# Tuning a minibinder against a Rhodococcus DUF6292 protein

The target is a DUF6292 domain-containing protein from Rhodococcus, possibly just one domain of it. Its binding site combines an exposed strand edge, the neighboring sheet surface and several loops carrying acidic residues.

Target sequence: MTEQMLVDATVGLGFERYVQRVAVGVGAGIEQWCCRREHPLEAYIALDRTVPRFPGREVALLWEETCGWALAVETRSGEDLIVLGYLGEHAVPTPDAVADFAATLGTRSPHWVMNRPLADSDETARELRSYSGSAYA

Starting minibinder, 94 residues: MFRYLPRDLVRAARKVWLADPDADARDQVLSNTITEDRRDGSATVTQIFPADANVPRSVRPLYDGEGGRYIVVRFRIVGDRIIISATLDPELPR

The binder's first strand pairs with the target backbone at Cys35, while its first helix lies across target Tyr44 and reaches toward Glu31, Glu58 and Glu74. Several binder side chains gather around target Ile30.

All structures and outcomes here are computed predictions about the interface, not measurements. Each trial adds one binder mutation to the working design, meaning the best variant so far, and is compared with it.

## 1. Val45 to Leu

Changing Val45 to Leu, in the second strand, is predicted to stabilize the complex. Valine has no steady target contact, whereas the longer leucine just reaches target Cys34. Binder Phe2 and Tyr4 also gain packing and Trp17 loses some, so the benefit may be partly indirect. Leu45 is carried forward.

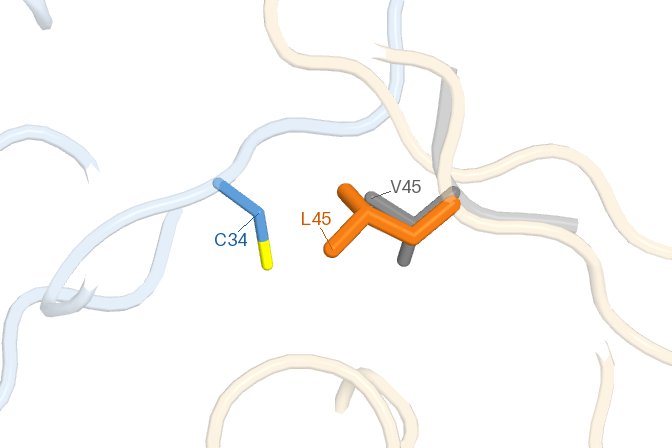
Val45 to Leu near target Cys34, with the old side chain in gray, the new one in orange and the target in blue. Throughout, dashed lines are the polar contacts of just the one model drawn; the text follows the consensus of the predictions, so the two can differ.

## 2. Tyr4 to Leu

Tyr4 to Leu, in the N-terminal loop, leaves computed binding about level. Tyrosine rests against target Asp80 and Leu81 and hydrogen-bonds to the Leu81 backbone; leucine keeps only the Asp80 contact. A new hydrogen bond from binder Arg7 to the backbone of target Arg76 may compensate. Tyr4 stays.

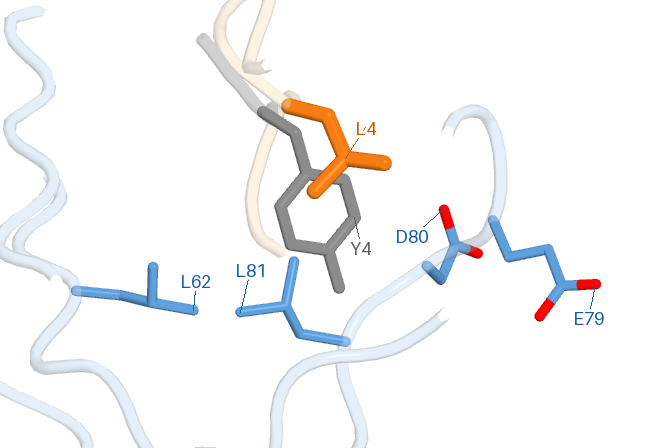
Tyr4 to Leu, with target Leu62, Glu79, Asp80 and Leu81.

## 3. Asn32 to Phe

With Asn32 changed to Phe in the first strand, the modelled interface deteriorates. The asparagine side chain hydrogen-bonds to the backbone of target Ile30 and Trp33, while its own backbone bonds to target Glu16 and Cys35. Phenylalanine loses all of this and leans on target Glu31 instead. The ring cannot replace the amide's bonds, and its bulk probably disturbs the strand pairing. Asn32 is retained.

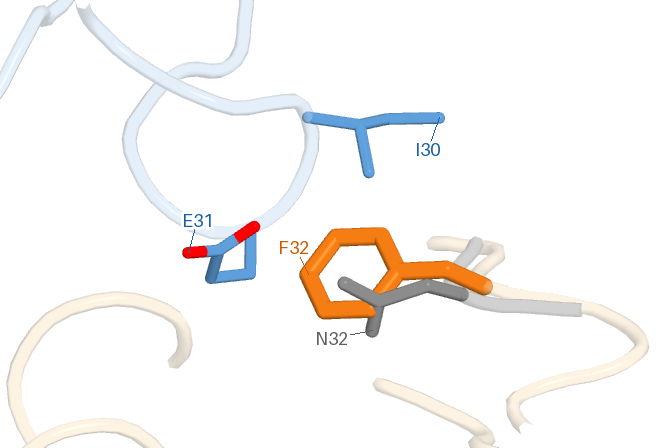
Asn32 to Phe near target Ile30 and Glu31, with the old binder overlaid on the new pose.

## 4. Gln47 to Ile

The calculation disfavors Gln47 to Ile in the second strand. Both side chains sit against target Ile30, so the local contacts do not explain the result. Farther away, binder Tyr4 loses its hold on target Leu81, although binder Arg7 and Arg14 gain polar contacts. The mutation is dropped.

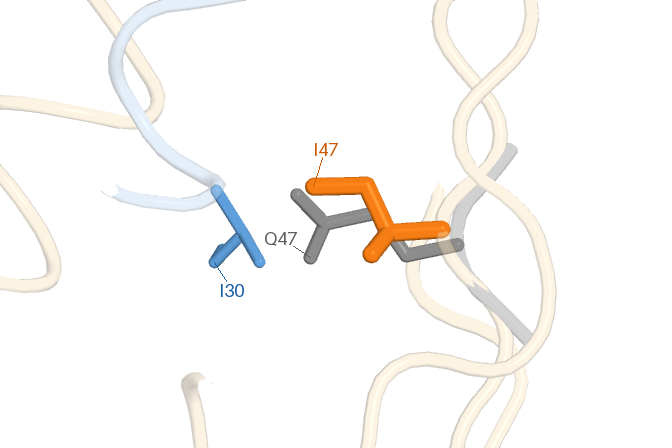
Gln47 to Ile beside target Ile30.

## 5. Arg26 to Gly

Computed binding goes up when loop residue Arg26 becomes Gly. Arginine lies against target Ile30, which glycine only grazes, and binder Trp17 regains contact with target Glu31. Removing the long, charged side chain may let its neighbors settle around this target loop, though the contacts offer no firm explanation. Gly26 joins the working design.

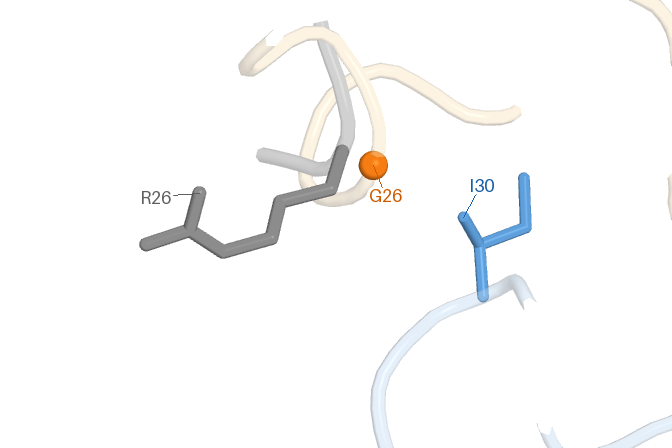
Arg26 to Gly beside target Ile30.

## 6. Ala13 to Ser

Ala13 to Ser, in the first helix, is predicted to destabilize the complex severely. Alanine only brushes target Glu31, and the serine variant cannot be placed on the target reliably, so its contacts are unknown. Serine is more polar and less suited to helices, which could unsettle the binder's own packing, but that is conjecture. Ala13 stays.

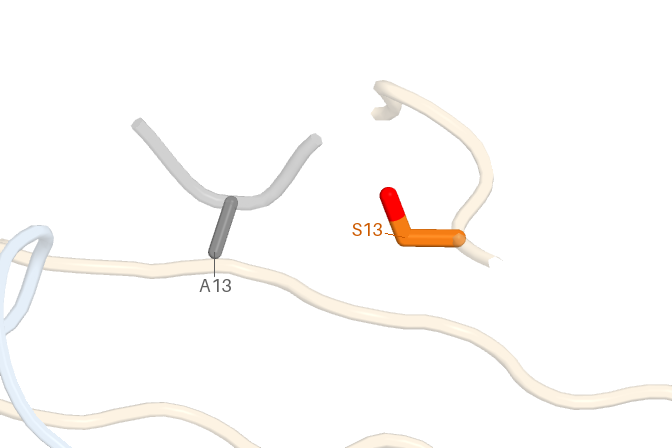
Ala13 to Ser, with the variant overlaid on the earlier pose and no target residue near enough to draw.

## 7. Leu18 to Arg

Replacing Leu18 with Arg in the first helix improves the modelled interface. Leucine hardly reaches target Glu31. Arginine packs against it, forms salt bridges with target Glu31 and Asp48, and hydrogen-bonds to target Gln32. Binder Arg14 also gains a salt bridge to target Glu58. A long, positive side chain appears well matched to this acidic patch, and Arg18 is carried forward.

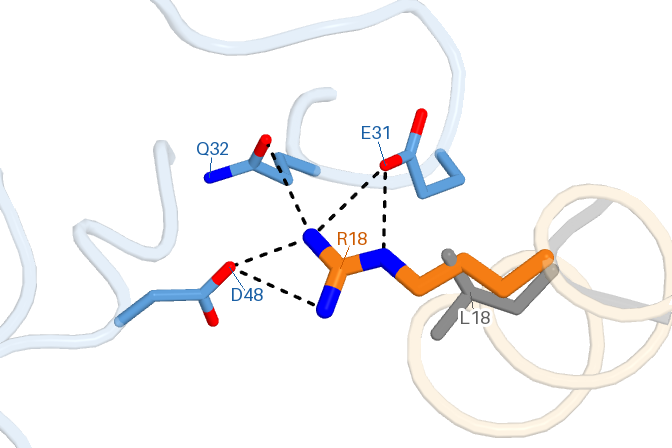
Leu18 to Arg, with target Glu31, Gln32 and Asp48.

## 8. Arg3 to Phe

Arg3 to Phe, in the N-terminal loop, performs about the same in silico. A glancing contact with target Glu42 gives way to hydrophobic packing against target Leu81. Meanwhile binder Arg7 loses its hydrogen bond to target Thr75, perhaps cancelling any gain. The working design keeps Arg3.

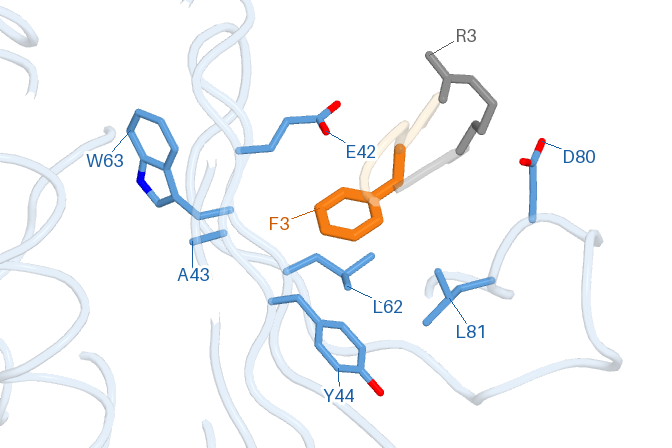
Arg3 to Phe, with target residues including Glu42, Tyr44, Asp80 and Leu81.

## 9. Val10 to Tyr

Computed binding goes down when Val10, in the first helix, becomes Tyr. Valine nestles among target Gln32, Cys34 and Tyr44, whereas tyrosine meets target Ala46 instead. Binder Arg7 also loses contacts with target Tyr44, Thr75 and Glu79. The ring is probably too large for the space under the helix, and Val10 remains.

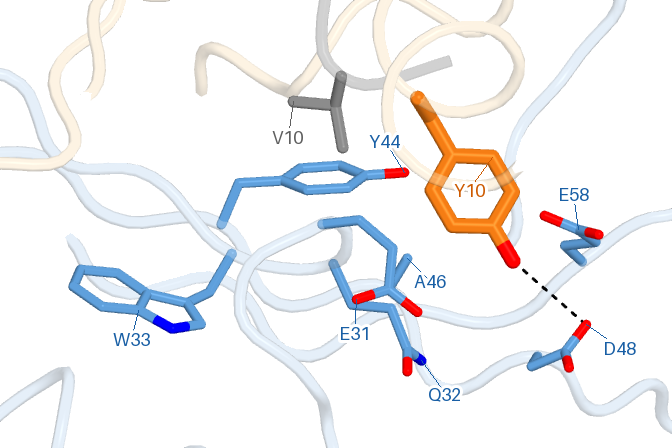
Val10 to Tyr, with target residues including Gln32, Trp33, Tyr44 and Ala46.

## 10. Tyr4 to Asn

The calculation is largely indifferent to Tyr4 to Asn. In the current working design this loop tyrosine has no consistent target partner, and asparagine merely skims target Gly78. Together with the leucine result, this suggests that the ring is dispensable in these backgrounds. The mutation is not adopted.

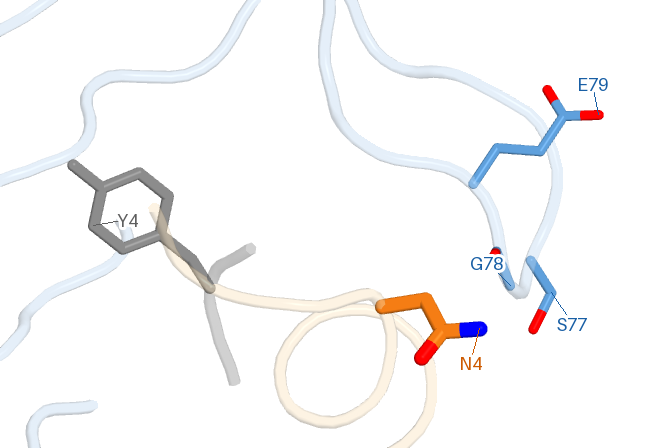
Tyr4 to Asn near target Ser77, Gly78 and Glu79, with the old binder overlaid on the new pose.

## 11. Gln47 to Ser

Shortening second-strand Gln47 to Ser has little effect on predicted stability. Glutamine now makes only marginal contact with target Ile30, and serine makes none that persists. Since the amide seems unnecessary, the earlier isoleucine penalty may reflect that residue's branched, hydrophobic side chain, although the backgrounds differ. Gln47 stays.

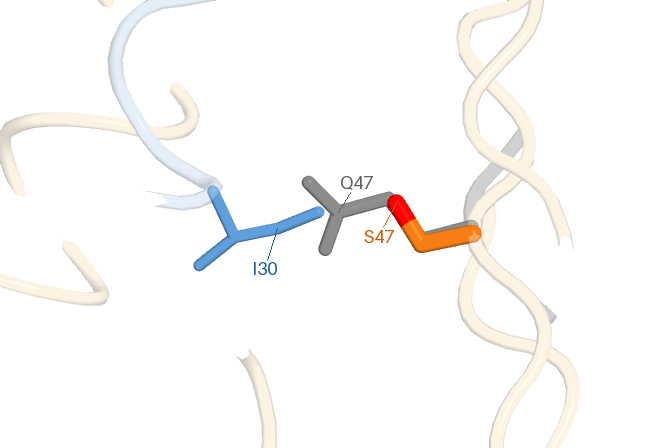
Gln47 to Ser beside target Ile30.

## 12. Asn32 to Gly

Asn32 to Gly underperforms in silico. Glycine preserves the first strand's backbone bonds to target Glu16 and Cys35, but gives up the packing and hydrogen bonds at target Ile30 and Trp33. With both a larger and a smaller replacement disfavored, the asparagine side chain itself appears to matter, and it is retained.

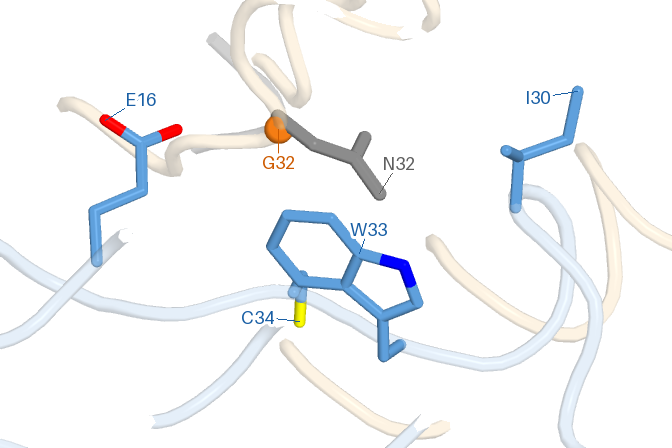
Asn32 to Gly, with target Glu16, Ile30, Trp33 and Cys34.

## 13. Asp27 to Gly

Turning loop residue Asp27 into Gly leaves the modelled interface about as good as before. A faint contact with target Tyr136 is exchanged for a faint one with target Gln20, as might be expected at the rim of a site. The working design is unchanged.

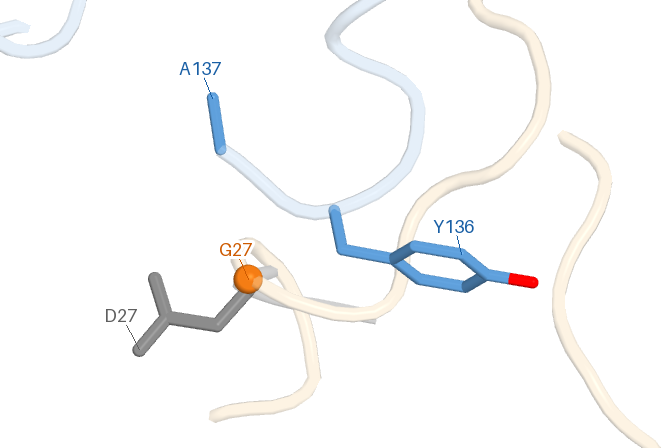
Asp27 to Gly, with target Tyr136 and Ala137.

## 14. Phe2 to Ser

Phe2 to Ser, in the N-terminal loop, is favored by the calculation. Phenylalanine packs against target Leu62, Cys67 and Val83, while serine scarcely meets target Gly78. However, binder Tyr4 now settles onto target Tyr44 and Leu81, and binder Pro6 also reaches Tyr44. The phenylalanine may have been keeping its neighbors from a better arrangement. Ser2 is carried forward.

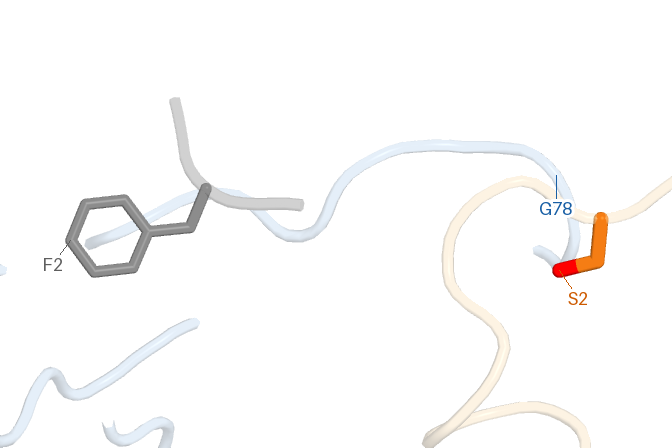
Phe2 to Ser near target Gly78, with the old binder overlaid on the new pose.

## 15. Arg38 to Leu

Computed binding holds steady when Arg38, in the loop after the first strand, becomes Leu. Neither side chain engages the target consistently, which probably explains why removing the charge matters so little. Arg38 remains.

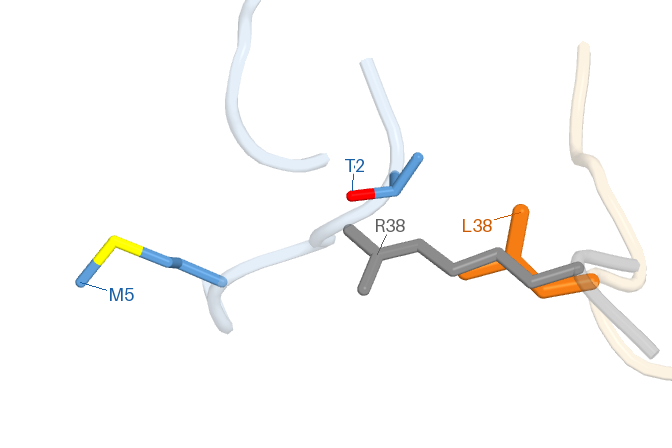
Arg38 to Leu, with target Thr2 and Met5.

## 16. Asp8 to Tyr

Changing Asp8 to Tyr in the first helix is predicted to destabilize the complex. Aspartate hydrogen-bonds to target Ser77, whereas tyrosine finds no lasting partner. Binder Tyr4 and Pro6 also leave target Tyr44 as binder Leu5 picks up other contacts. The small polar residue may help position the start of the helix, and Asp8 is kept.

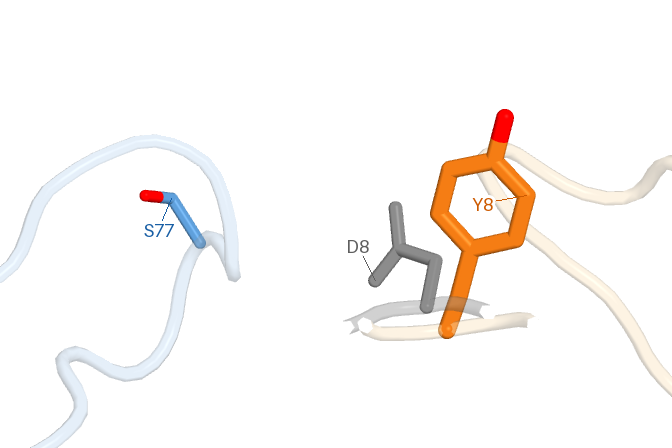
Asp8 to Tyr beside target Ser77.

## 17. Gly26 to Asp

Gly26 to Asp comes out roughly even in the calculation. Glycine lightly touches target Gln20 and Ile30. Aspartate packs against target Gly29 and hydrogen-bonds to the Ile30 backbone, but repulsion from nearby target Glu31 may offset those gains. The earlier benefit at this loop position therefore seems to come from losing arginine more than from any need for glycine. Gly26 stays.

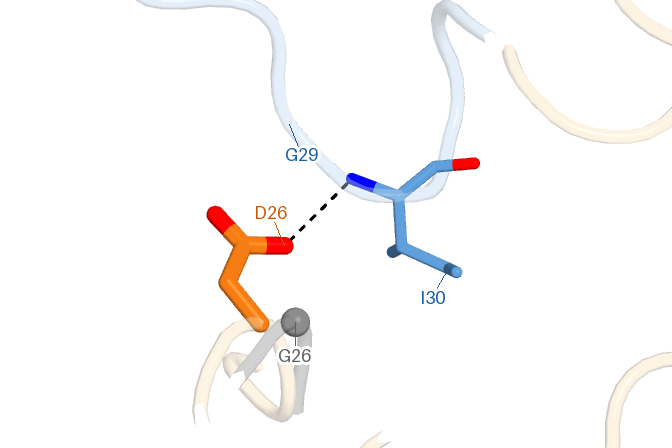
Gly26 to Asp, with target Gly29 and Ile30.

## 18. Glu36 to Arg

Reversing a first-strand charge with Glu36 to Arg makes no clear difference to predicted stability. Glutamate forms a salt bridge with target Arg36. The new arginine sits near that like charge but pairs with target Glu42, while binder Arg11 loses its bridge to target Glu74. This mixed patch apparently offers a partner for either sign. Glu36 is retained.

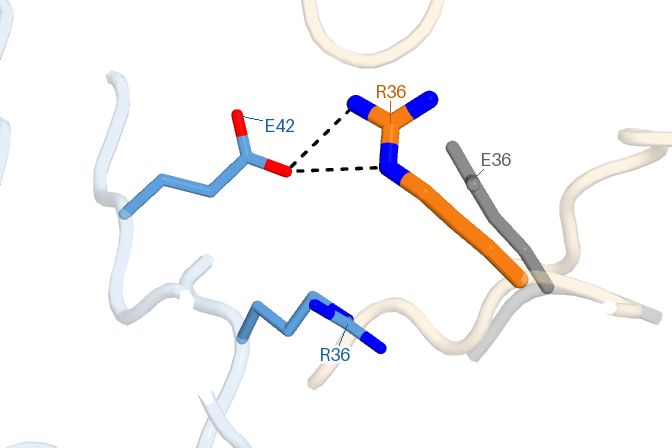
Binder Glu36 to Arg, with target Arg36 and Glu42.

## 19. Arg14 to Lys

Arg14 to Lys, in the first helix, roughly matches the working design in silico. Both side chains lie against target Glu31 and form salt bridges with target Asp48 and Glu58. A positive charge with enough reach seems sufficient here. Arg14 stays.

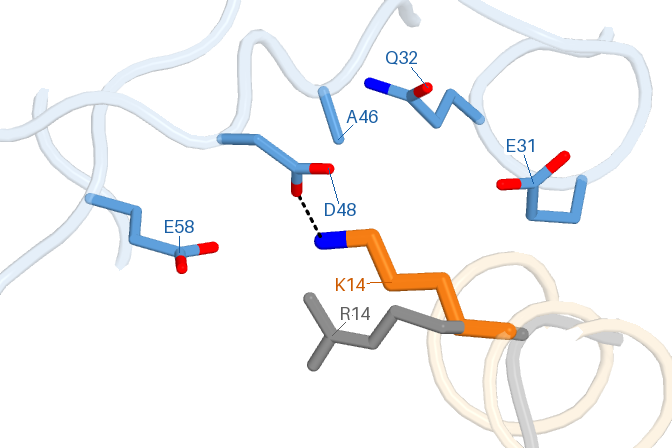
Arg14 to Lys, with target residues including Glu31, Asp48 and Glu58.

## The overall best design

The top-ranked variant is the one from trial 14, combining Phe2 to Ser, Leu18 to Arg, Arg26 to Gly and Val45 to Leu. It far outperforms the starting design in silico, and its interface is predicted with confidence.

Final sequence: MSRYLPRDLVRAARKVWRADPDADAGDQVLSNTITEDRRDGSATLTQIFPADANVPRSVRPLYDGEGGRYIVVRFRIVGDRIIISATLDPELPR

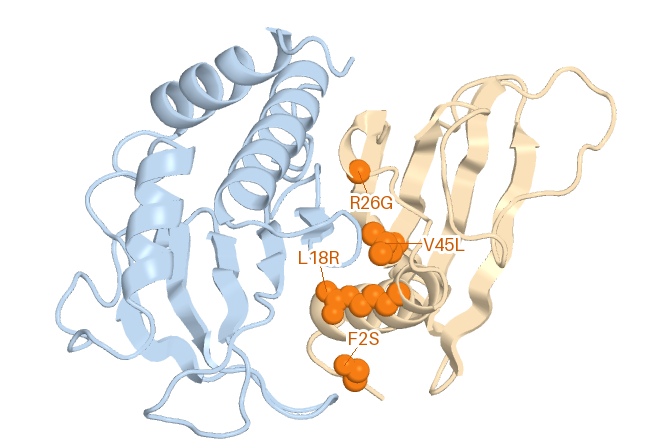
The final complex, with the target in pale blue, the binder in pale orange and side chains that differ from the start as orange spheres.

## What this target wants from a binder

The predictions favor a strand that pairs with target Cys35 through binder positions 32 and 34, with asparagine at 32 to bond to the adjacent target backbone. Binder Trp17, Val29 and Phe49 surround target Ile30, although no trial tests them, and leucine is preferred to valine at binder position 45.

On the helix, the calculation favors a compact hydrophobic residue at 10, alanine at 13 and aspartate at 8. Long, positive side chains at 14 and 18 suit the acidic patch of target Glu31, Asp48 and Glu58, with lysine serving as well as arginine at 14. Binder Arg7 and Arg11, also untested, engage the target loop around Glu74.

In the binder's loops, the predictions prefer serine to phenylalanine at 2 and a short residue at 26, while positions 3, 4, 27 and 38 tolerate the replacements tried, as does strand position 36. They argue against tyrosine at 8 or 10, phenylalanine or glycine at 32, isoleucine at 47 and, most strongly, serine at 13.